Engineer: A lone tyrosine is the only aromatic residue at our site on the target, an HTH cro/C1-type domain-containing protein from Clostridia. The binder is an antibody Fv, with VH and VL each numbered sequentially.

Target: MVDFGEKLKLLRKRSGLSQEQLAQRLGVTKGMVSSYETSMRMPSYPVLLKIAQLFHVSTDVLLGMESDERIDISGLTEKQKALVCDIITQFRESNG

Starting design: VH: EVKLQESGGGLVQPGGSLKLSCATSGFTISDYVMYWVRQTPEKRLEWVAYIDRDGDETYYPDTVKGRFTISRDNAKNTLYLQMSRLKSEDTAMYYCARYGFELGLAYWGQGTTVTVSS VL: DIVLTQSPSSLSASLGDTITITCHASQNIEDDLSWYQQKPGNIPKLLIYKASSLHTGVPSRFSGSGSGTGFTLTISSLQPEDIATYYCQQDFDPDVTFGGGTKLEIK

Structure prediction before any mutation:
């Protein structure tokens, strides 16, 4: 979690957005963006998805997951595994 | 010509419930972060609820967390505050307020009075 | 929560005077401070936003200054309609907070 706020700040600055402009894009206050960037708060899941979509990055990048990180999908049905893969694929396509 | 009008206040006994409404006109509520702010009899101003533009995040101070619920109905251009387990310290004038880019809380309603008394 | 401490809590002054009201924040809030005027019987009205920017329709005798933790509202050439309580408010944090207010009286 320590890295989320710093990654968000870097993505925002790389895109040339002020905290106020990012807040307007996300539909939150400037204070909420500041709290995300200082790691005082984590965004809700829907807001995290908006951030991923806005910056065209995966949630893996936002959450600091490494290439050797693994998600244990044992015990999931094949339909549930397909859903997980679809989510990952859609985020990767957003990253372009 | 931005207008906000609160309603639903009144006298209620401790432990009671009340639902406030804020009817808005002159703007589209779904475009804005909204707050409820109260002013106590001692004239102190306190926020009591936050809802983001899309309704995805809500926040409350510890004094009301778990007792108050903010919600919005974009089709009716209306903001709500459901208050439960009311206490005497919840006695106040309740305002809805629109949060805007740069200006912050520039637009306030006229307020509705909530009195919690036995 | 970010605590805003206003000083003084009340103030008595003569017409035409220049007065100052201070607001101290418990942490750095950059310039995310607003000033409100509440006349008796009325709702709060925005005067100053972003510490020093005058809201539309507010007379130029009102001015704000400061950043970080220390902020000042200045009212010059006091008029009878300036009788009010003045509040500072921060939105640096989504947990917005208000100062305790400064009641201004004439004479």
């Amino acid at each position: 979690m320590v890295d989320f706020g710093e990654k968000l700040k870097l993505l925002r600055k790389r895109s040339g957005l002020s905290q106020e402009q990012l807040a307007q894009r996300l539909g939150v206050t400037k204070g909420m963006v500041s709290s995300y960037e200082t790691s005082m708060r984590m965004p809700s899941y829907p807001v995290l998805l908006k951030i991923a979509q806005l910056f065209h990055v995966s949630t893996d990048v936002l959450l600091g997951m490494e290439s050797d990180e693994r998600i244990d999908i044992s015990g999931l049905t094949e339909k549930q595994k397909a859903l997980v893969c679809d989510i990952i694929t859609q985020f990767r396509e957003s990253n372009g | 010509e931005v207008k906000l009008q609160e309603s639903g206040g009144g006298l209620v006994q401790p432990g009671g419930s009340l639902k406030l409404s804020c009817a808005t006109s002159g703007f589209t509520i779904s475009d804005y972060v909204m707050y409820w702010v109260r002013q106590t009899p001692e004239k102190r101003l306190e926020w009591v609820a936050y809802i983001d533009r899309d309704g995805d995040e809500t926040y409350y101070p510890d004094t009301v967390k778990g007792r108050f619920t903010i919600s919005r109905d974009n089709a009716k251009n209306t903001l709500y505050l459901q208050m439960s387990r009311l206490k005497s310290e919840d006695t106040a004038m309740y305002y809805c307020a629109r949060y805007g880019f740069e200006l912050g809380l520039a637009y306030w309603g006229q307020g509705t009075t909530v009195t919690v008394s036995s | 929560d970010i605590v805003l401490t206003q000083s003084p809590s009340s103030l008595s002054a003569s017409l035409g005077d220049t007065i100052t009201i201070t607001c101290h924040a418990s942490q750095n809030i950059e310039d995310d401070l607003s000033w409100y005027q509440q006349k008796p019987g009325n709702i709060p009205k925005l005067l100053i936003y972003k510490a020093s920017s005058l809201h539309t329709g507010v007379p130029s005798r009102f001015s704000g200054s400061g950043s970080g933790t220390g902020f000042t509202l200045t009212i010059s050439s006091l008029q009878p309609e300036d009788i009010a309580t003045y509040y500072c408010q921060q939105d640096f944090d989504p947990d917005v907070t208000f100062g305790g207010g400064t009641k201004l009286e004439i004479k």

Analyst: Every structure and binding outcome here is computed, and none is measured. I mark binder residues VH or VL; the rest belong to the target.

Engineer: With the starting design as the reference, what do VH Tyr35Leu, Asp54Arg and Glu102Asp do?

Analyst: They make a poorer predicted binder. The substitutions span all three VH loops, but neither this candidate nor the reference docks reliably, so contacts cannot explain it.

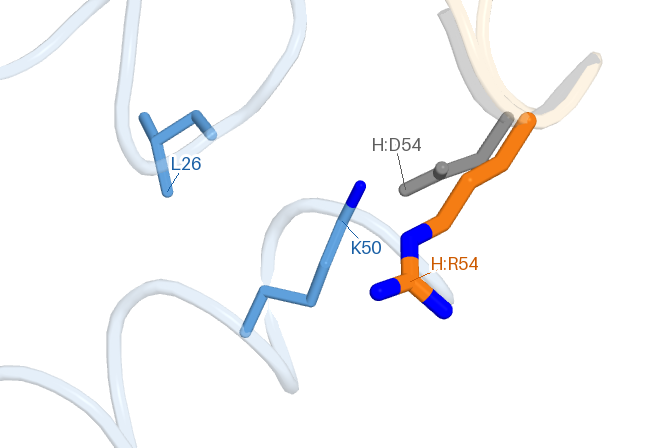
VH Asp54Arg near target Leu26 and Lys50, with the old side chain gray, the new one orange and target residues blue. Each close-up shows one of several predicted models, with close polar atoms joined by dashes; a bond that most other predictions lack is treated as absent in the text.

Engineer: What about VL Asp32Ser and Asp93Phe?

Analyst: The pair is predicted to be harmful. It removes negative charge from CDR-L1 and CDR-L3, though no lost partner can be identified while the placement is uncertain.

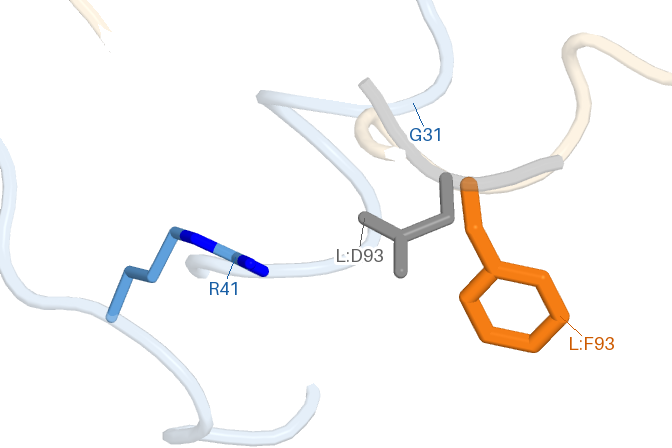
VL Asp93Phe with target Gly31 and Arg41.

Engineer: And VH Arg53Pro with Glu102Gly?

Analyst: That candidate is predicted to bind more weakly. Proline may constrain CDR-H2 and glycine loosen CDR-H3, but there is no dependable complex to check this against.

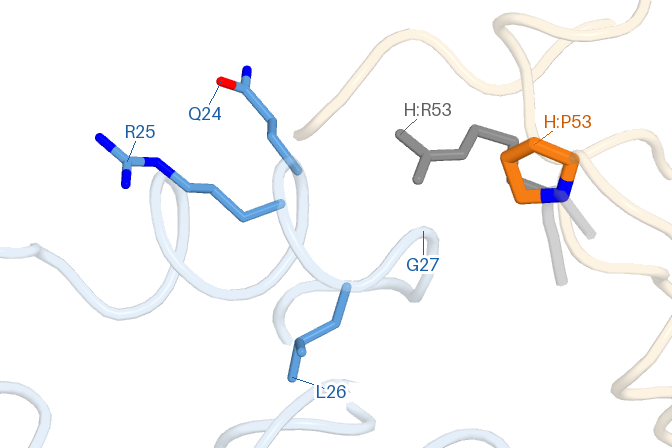
VH Arg53Pro beside target Gln24 through Gly27.

Engineer: How do VH Tyr59Asp and VL Pro94Met fare?

Analyst: They are predicted to be harmful. CDR-H2 trades a ring for an acid and CDR-L3 loses a proline, with the binding position still unresolved.

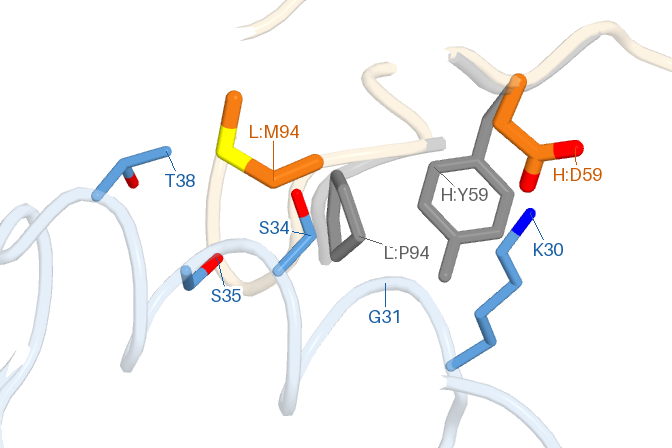
VL Pro94Met and VH Tyr59Asp near target Lys30, Gly31 and Ser34, with the old binder laid onto the new pose.

Engineer: Suppose VL Pro94Asn comes with VH Asp56Met.

Analyst: The result is a poorer predicted binder. CDR-L3 gains an amide and CDR-H2 loses a charge, but no contacts are trustworthy enough to interpret.

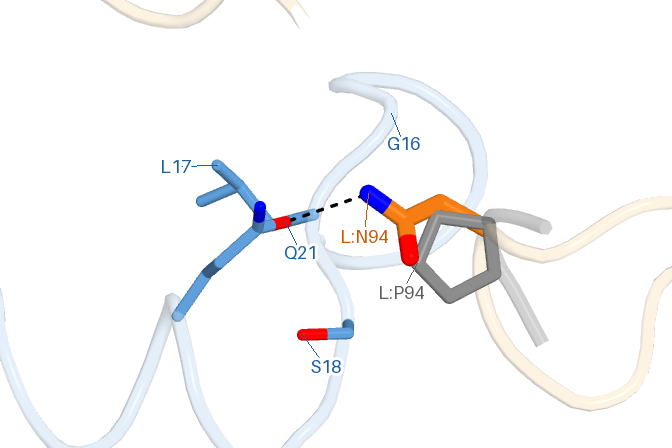
VL Pro94Asn near target Leu17, Ser18 and Gln21, with the old binder laid onto the new pose.

Engineer: What of VH Tyr35Phe with VL Glu30Pro and Asp32Asn?

Analyst: Binding is predicted to be weaker. CDR-H1 loses a hydroxyl and CDR-L1 loses acids, again without a settled orientation. The starting design remains the reference.

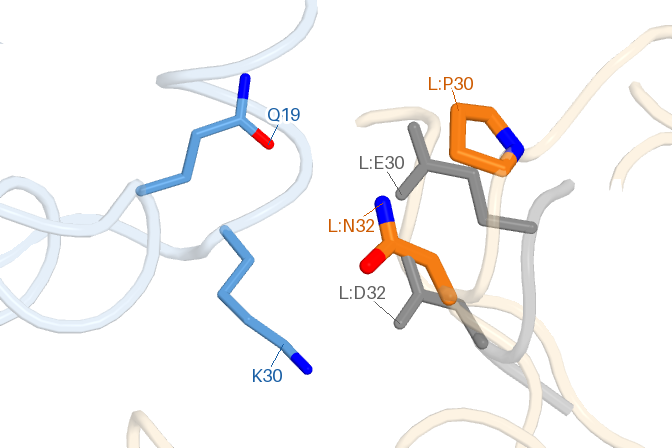
VL Asp32Asn and Glu30Pro with target Gln19 and Lys30.

Engineer: What happens with VH Asp56Tyr and Phe101His?

Analyst: The modelled interface improves greatly, and this becomes the reference. The Fv now has a well-defined position. In CDR-H2, VH Tyr56 lies against Pro46, Val47 and Lys50. In CDR-H3, VH His101 hydrogen-bonds to Glu20 and rests against it, Ala23 and Gln24. Histidine offers polar ring atoms that phenylalanine lacks, and tyrosine can cover nonpolar surface. Either could matter, since they arrive together.

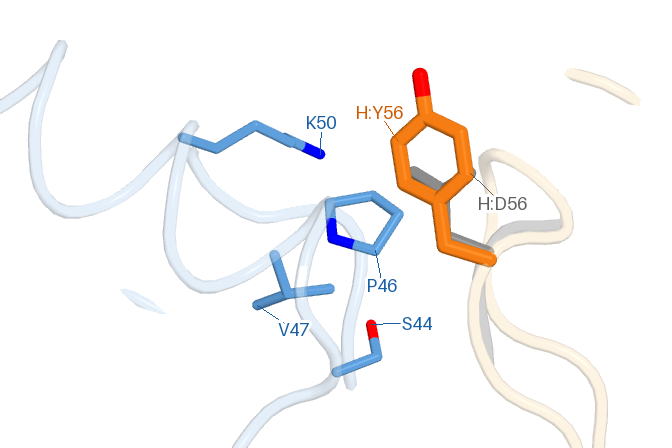
VH Asp56Tyr with target Ser44, Pro46, Val47 and Lys50.

Engineer: From there, what do VH Asp52Glu, VH Glu102Asp and VL Phe92Asn do?

Analyst: They give a far poorer predicted binder, with no reliable placement. In the reference, VH Asp52 grazes Gly27, Val28 and Val47, VH Glu102 bonds to Glu20 through its own backbone, and VL Phe92 skims Gly31 and Ser34. A longer side chain at VH 52 may lack room, but its effect is not isolated.

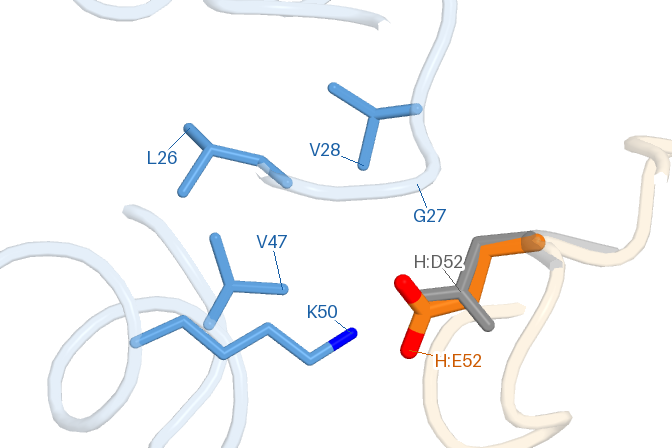
VH Asp52Glu near target Gly27, Val28 and Val47.

Engineer: And VH Val33Tyr with Glu57Phe?

Analyst: The modelled interface deteriorates sharply, and the docking becomes uncertain. VH Val33 in the reference fits against Val28 and Thr29, while VH Glu57 hydrogen-bonds to Tyr36, that lone tyrosine, and to Ser44. A phenylalanine side chain cannot make those bonds, and either new ring could crowd the surface.

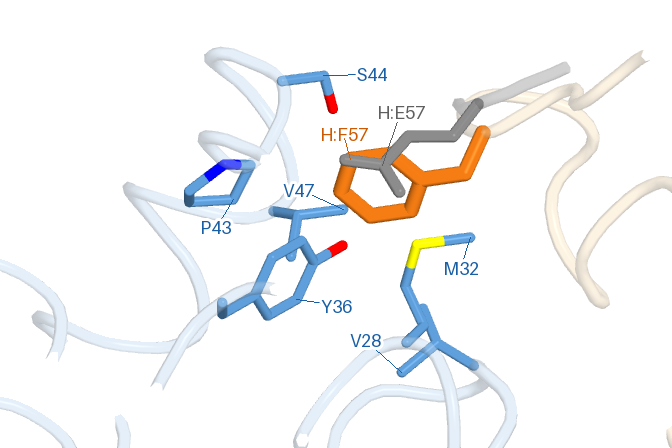
VH Glu57Phe laid onto the earlier pose, near target Tyr36, Ser44 and Val47.

Engineer: How about VH Tyr56His, VH Glu102Tyr and VL Asp93Tyr?

Analyst: This candidate is predicted to bind more weakly. VH His56 keeps Pro46 and gains a backbone bond to Ser44, but loses Val47 and Lys50. VH Tyr102 still touches Glu20, without the backbone bond. VL Tyr93 reaches Ser34, Ser35 and Met40, where aspartate only brushes Gly31. The added contacts apparently fail to offset the losses, which include negative charge.

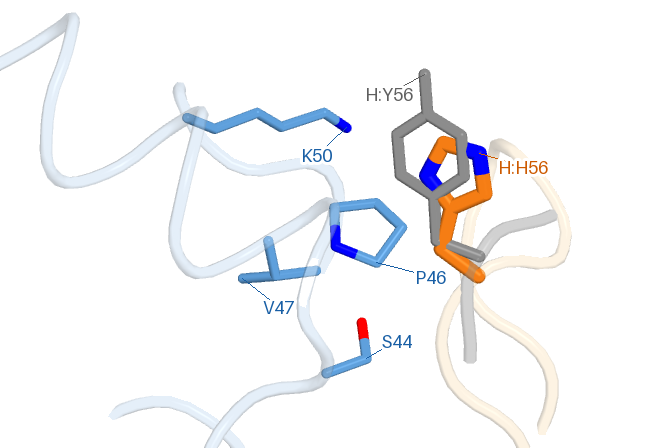
VH Tyr56His with target Ser44, Pro46, Val47 and Lys50.

Engineer: Within CDR-L3, what comes of VL Phe92Thr, Pro94Thr and Asp95Ile?

Analyst: The modelled interface deteriorates. The salt bridge from VL Asp95 to Arg41 gives way to a faint touch from isoleucine. VL Thr94 keeps Arg41 but loses proline's contact with Gly31 and Met32, and VL 92 stays marginal. Losing both charge pairing and packing plausibly outweighs new contacts elsewhere with Thr29 and Lys30.

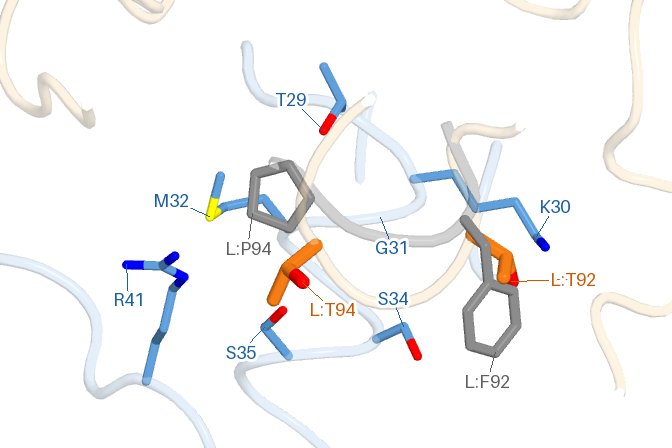
VL Pro94Thr and Phe92Thr near target Lys30, Gly31, Met32 and Arg41.

Engineer: What about VH Glu57Asp, VH Glu102Pro and VL Phe92Ile?

Analyst: They are predicted to be very harmful, leaving no dependable complex. Aspartate keeps the charge at VH 57 but may fall short of Tyr36. Proline removes the backbone NH at VH 102, a likely donor to Glu20. VL Phe92 has little contact to lose, though the blame cannot be divided.

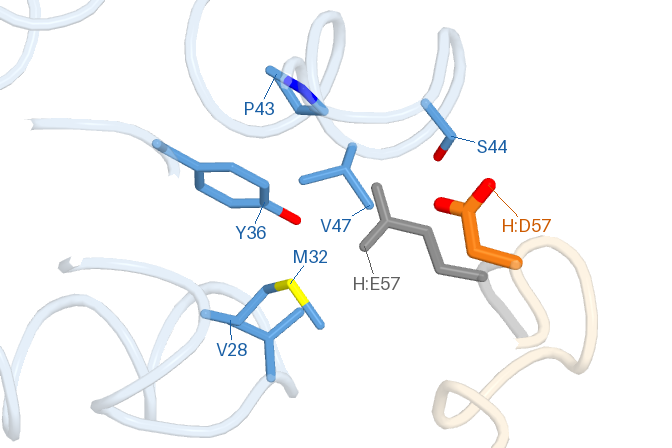
VH Glu57Asp laid onto the earlier pose, near target Val28, Tyr36 and Ser44.

Engineer: And VH Tyr35Leu, VH Tyr99Phe and VL Asp32Tyr?

Analyst: That candidate is predicted to bind much more weakly, and its position is unresolved. In the reference, VH Tyr99 rests on Thr29, VH Tyr35 just reaches it, and VL Asp32 forms a salt bridge with Lys30. Replacing that acid with a bulky neutral ring is one plausible cause.

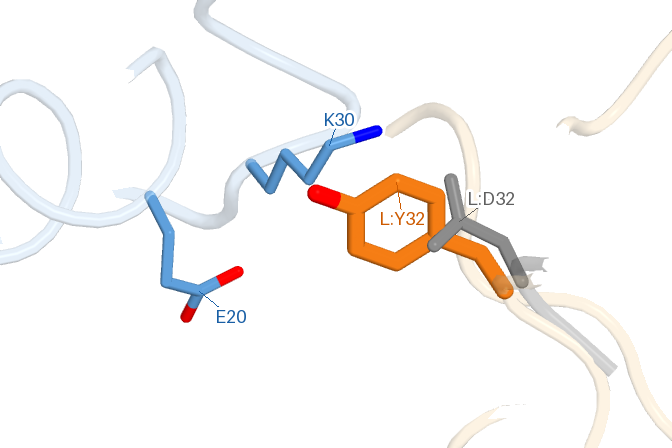
VL Asp32Tyr laid onto the earlier pose, with target Glu20 and Lys30.

Engineer: How do VH Thr58Ile and Tyr59Arg compare with the reference?

Analyst: They make a better predicted binder, and both carry forward. VH 58 has no persistent target contact before or after. VH Arg59 lies against Met32 and Arg41 as tyrosine does, while bringing like charges together. Nearby, VH Asp52 settles against Val28 and VH Tyr56 gains a backbone bond to Ser44, as VH Glu57 loses its bond to that serine's side chain. An adjustment of CDR-H2 may therefore be responsible.

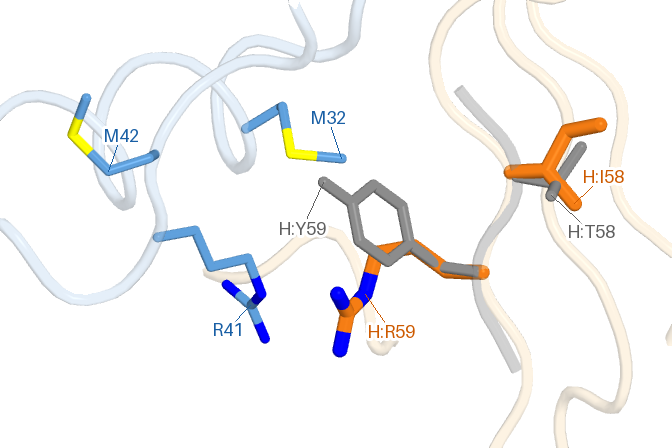
VH Tyr59Arg and Thr58Ile with target Met32, Arg41 and Met42.

Engineer: What follows from VH Asp52Ser, VH Tyr56Asp and VL Phe92Asp?

Analyst: The candidate is predicted to bind more tightly and becomes the reference. VL Asp92 replaces a glancing contact with a salt bridge to Lys30. VH Asp56 retains the Ser44 bond and the contact with Pro46 and Val47, and forms a salt bridge with Lys50. VH Ser52 only brushes Gly27 and Val28, while VH Tyr50 gains a bond to the Thr29 backbone. Charge pairing is the likely benefit. VH 56 is also back to its starting residue, so this binding position does not require tyrosine there.

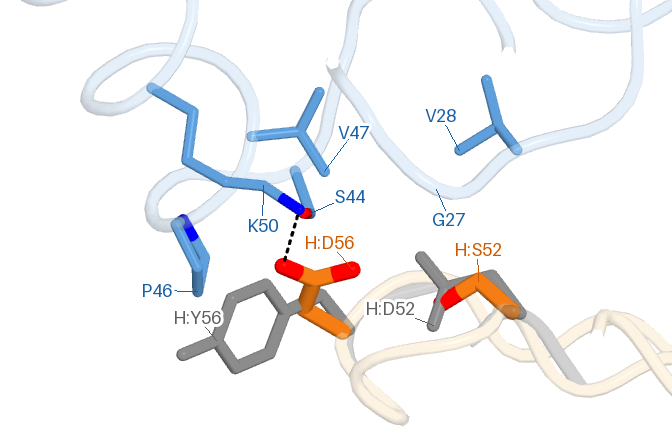
VH Tyr56Asp and Asp52Ser near target Val28, Ser44, Pro46 and Lys50.

Engineer: What do VH Ser52Met and Tyr99Lys do?

Analyst: The modelled interface deteriorates severely, losing its defined placement. VH Tyr99 in the reference lies on Thr29 and bonds to the Lys30 backbone. Lysine removes that ring and could put positive charge near Lys30, while methionine may overfill the space at VH 52.

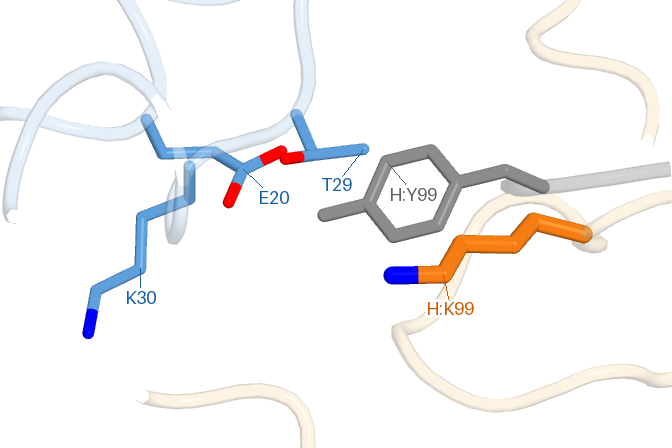
VH Tyr99Lys laid onto the earlier pose, with target Glu20, Thr29 and Lys30.

Engineer: And VH Ile29Phe with Gly100Asp?

Analyst: The pair is predicted to be helpful and is kept. Neither position holds a steady target contact before or after, and the only new feature is VH Glu102 approaching the like-charged Glu20. The contacts do not explain the gain; an effect on loop shape is possible.

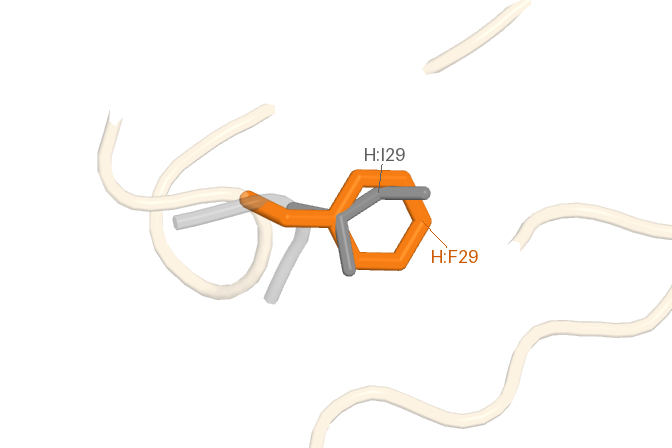
VH Ile29Phe, with no target residue close enough to be drawn.

Engineer: Which design comes out best overall?

Analyst: That latest reference, a far better predicted binder than the start, with a confidently modelled interface. It carries VH Ile29Phe, Asp52Ser, Thr58Ile, Tyr59Arg, Gly100Asp and Phe101His, plus VL Phe92Asp.

Final design: VH: EVKLQESGGGLVQPGGSLKLSCATSGFTFSDYVMYWVRQTPEKRLEWVAYISRDGDEIRYPDTVKGRFTISRDNAKNTLYLQMSRLKSEDTAMYYCARYDHELGLAYWGQGTTVTVSS VL: DIVLTQSPSSLSASLGDTITITCHASQNIEDDLSWYQQKPGNIPKLLIYKASSLHTGVPSRFSGSGSGTGFTLTISSLQPEDIATYYCQQDDDPDVTFGGGTKLEIK

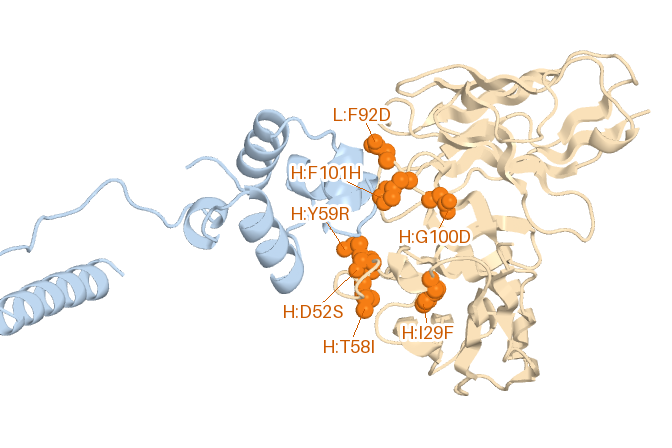
The final complex, with the target pale blue, the binder pale orange and side chains that differ from the start as orange spheres.

Engineer: So what does this target want from a binder?

Analyst: The predictions favor acids facing its basic residues: VL Glu30, Asp32 and Asp92 at target Lys30, VL Asp93 and Asp95 at target Arg41, and VH Asp54 and Asp56 at target Lys50. They also favor glutamate's reach at VH 57, for Tyr36 and the Ser44 backbone, and a hydrogen-bonding ring at VH 101 for Glu20.

In the middle, VH Val33, Tyr50 and Tyr99 pack around target Thr29, with the tyrosines bonding to the target backbone. VH Arg53 holds the backbone at Gln24 and Gly27, and VL Pro94 covers Gly31, Met32 and Arg41.

The predictions disfavor candidates that remove the VL acids, enlarge VH 33 or 52, or replace VH Glu57, Tyr99 or Glu102. Since every candidate combines substitutions, each of those positional preferences remains an inference.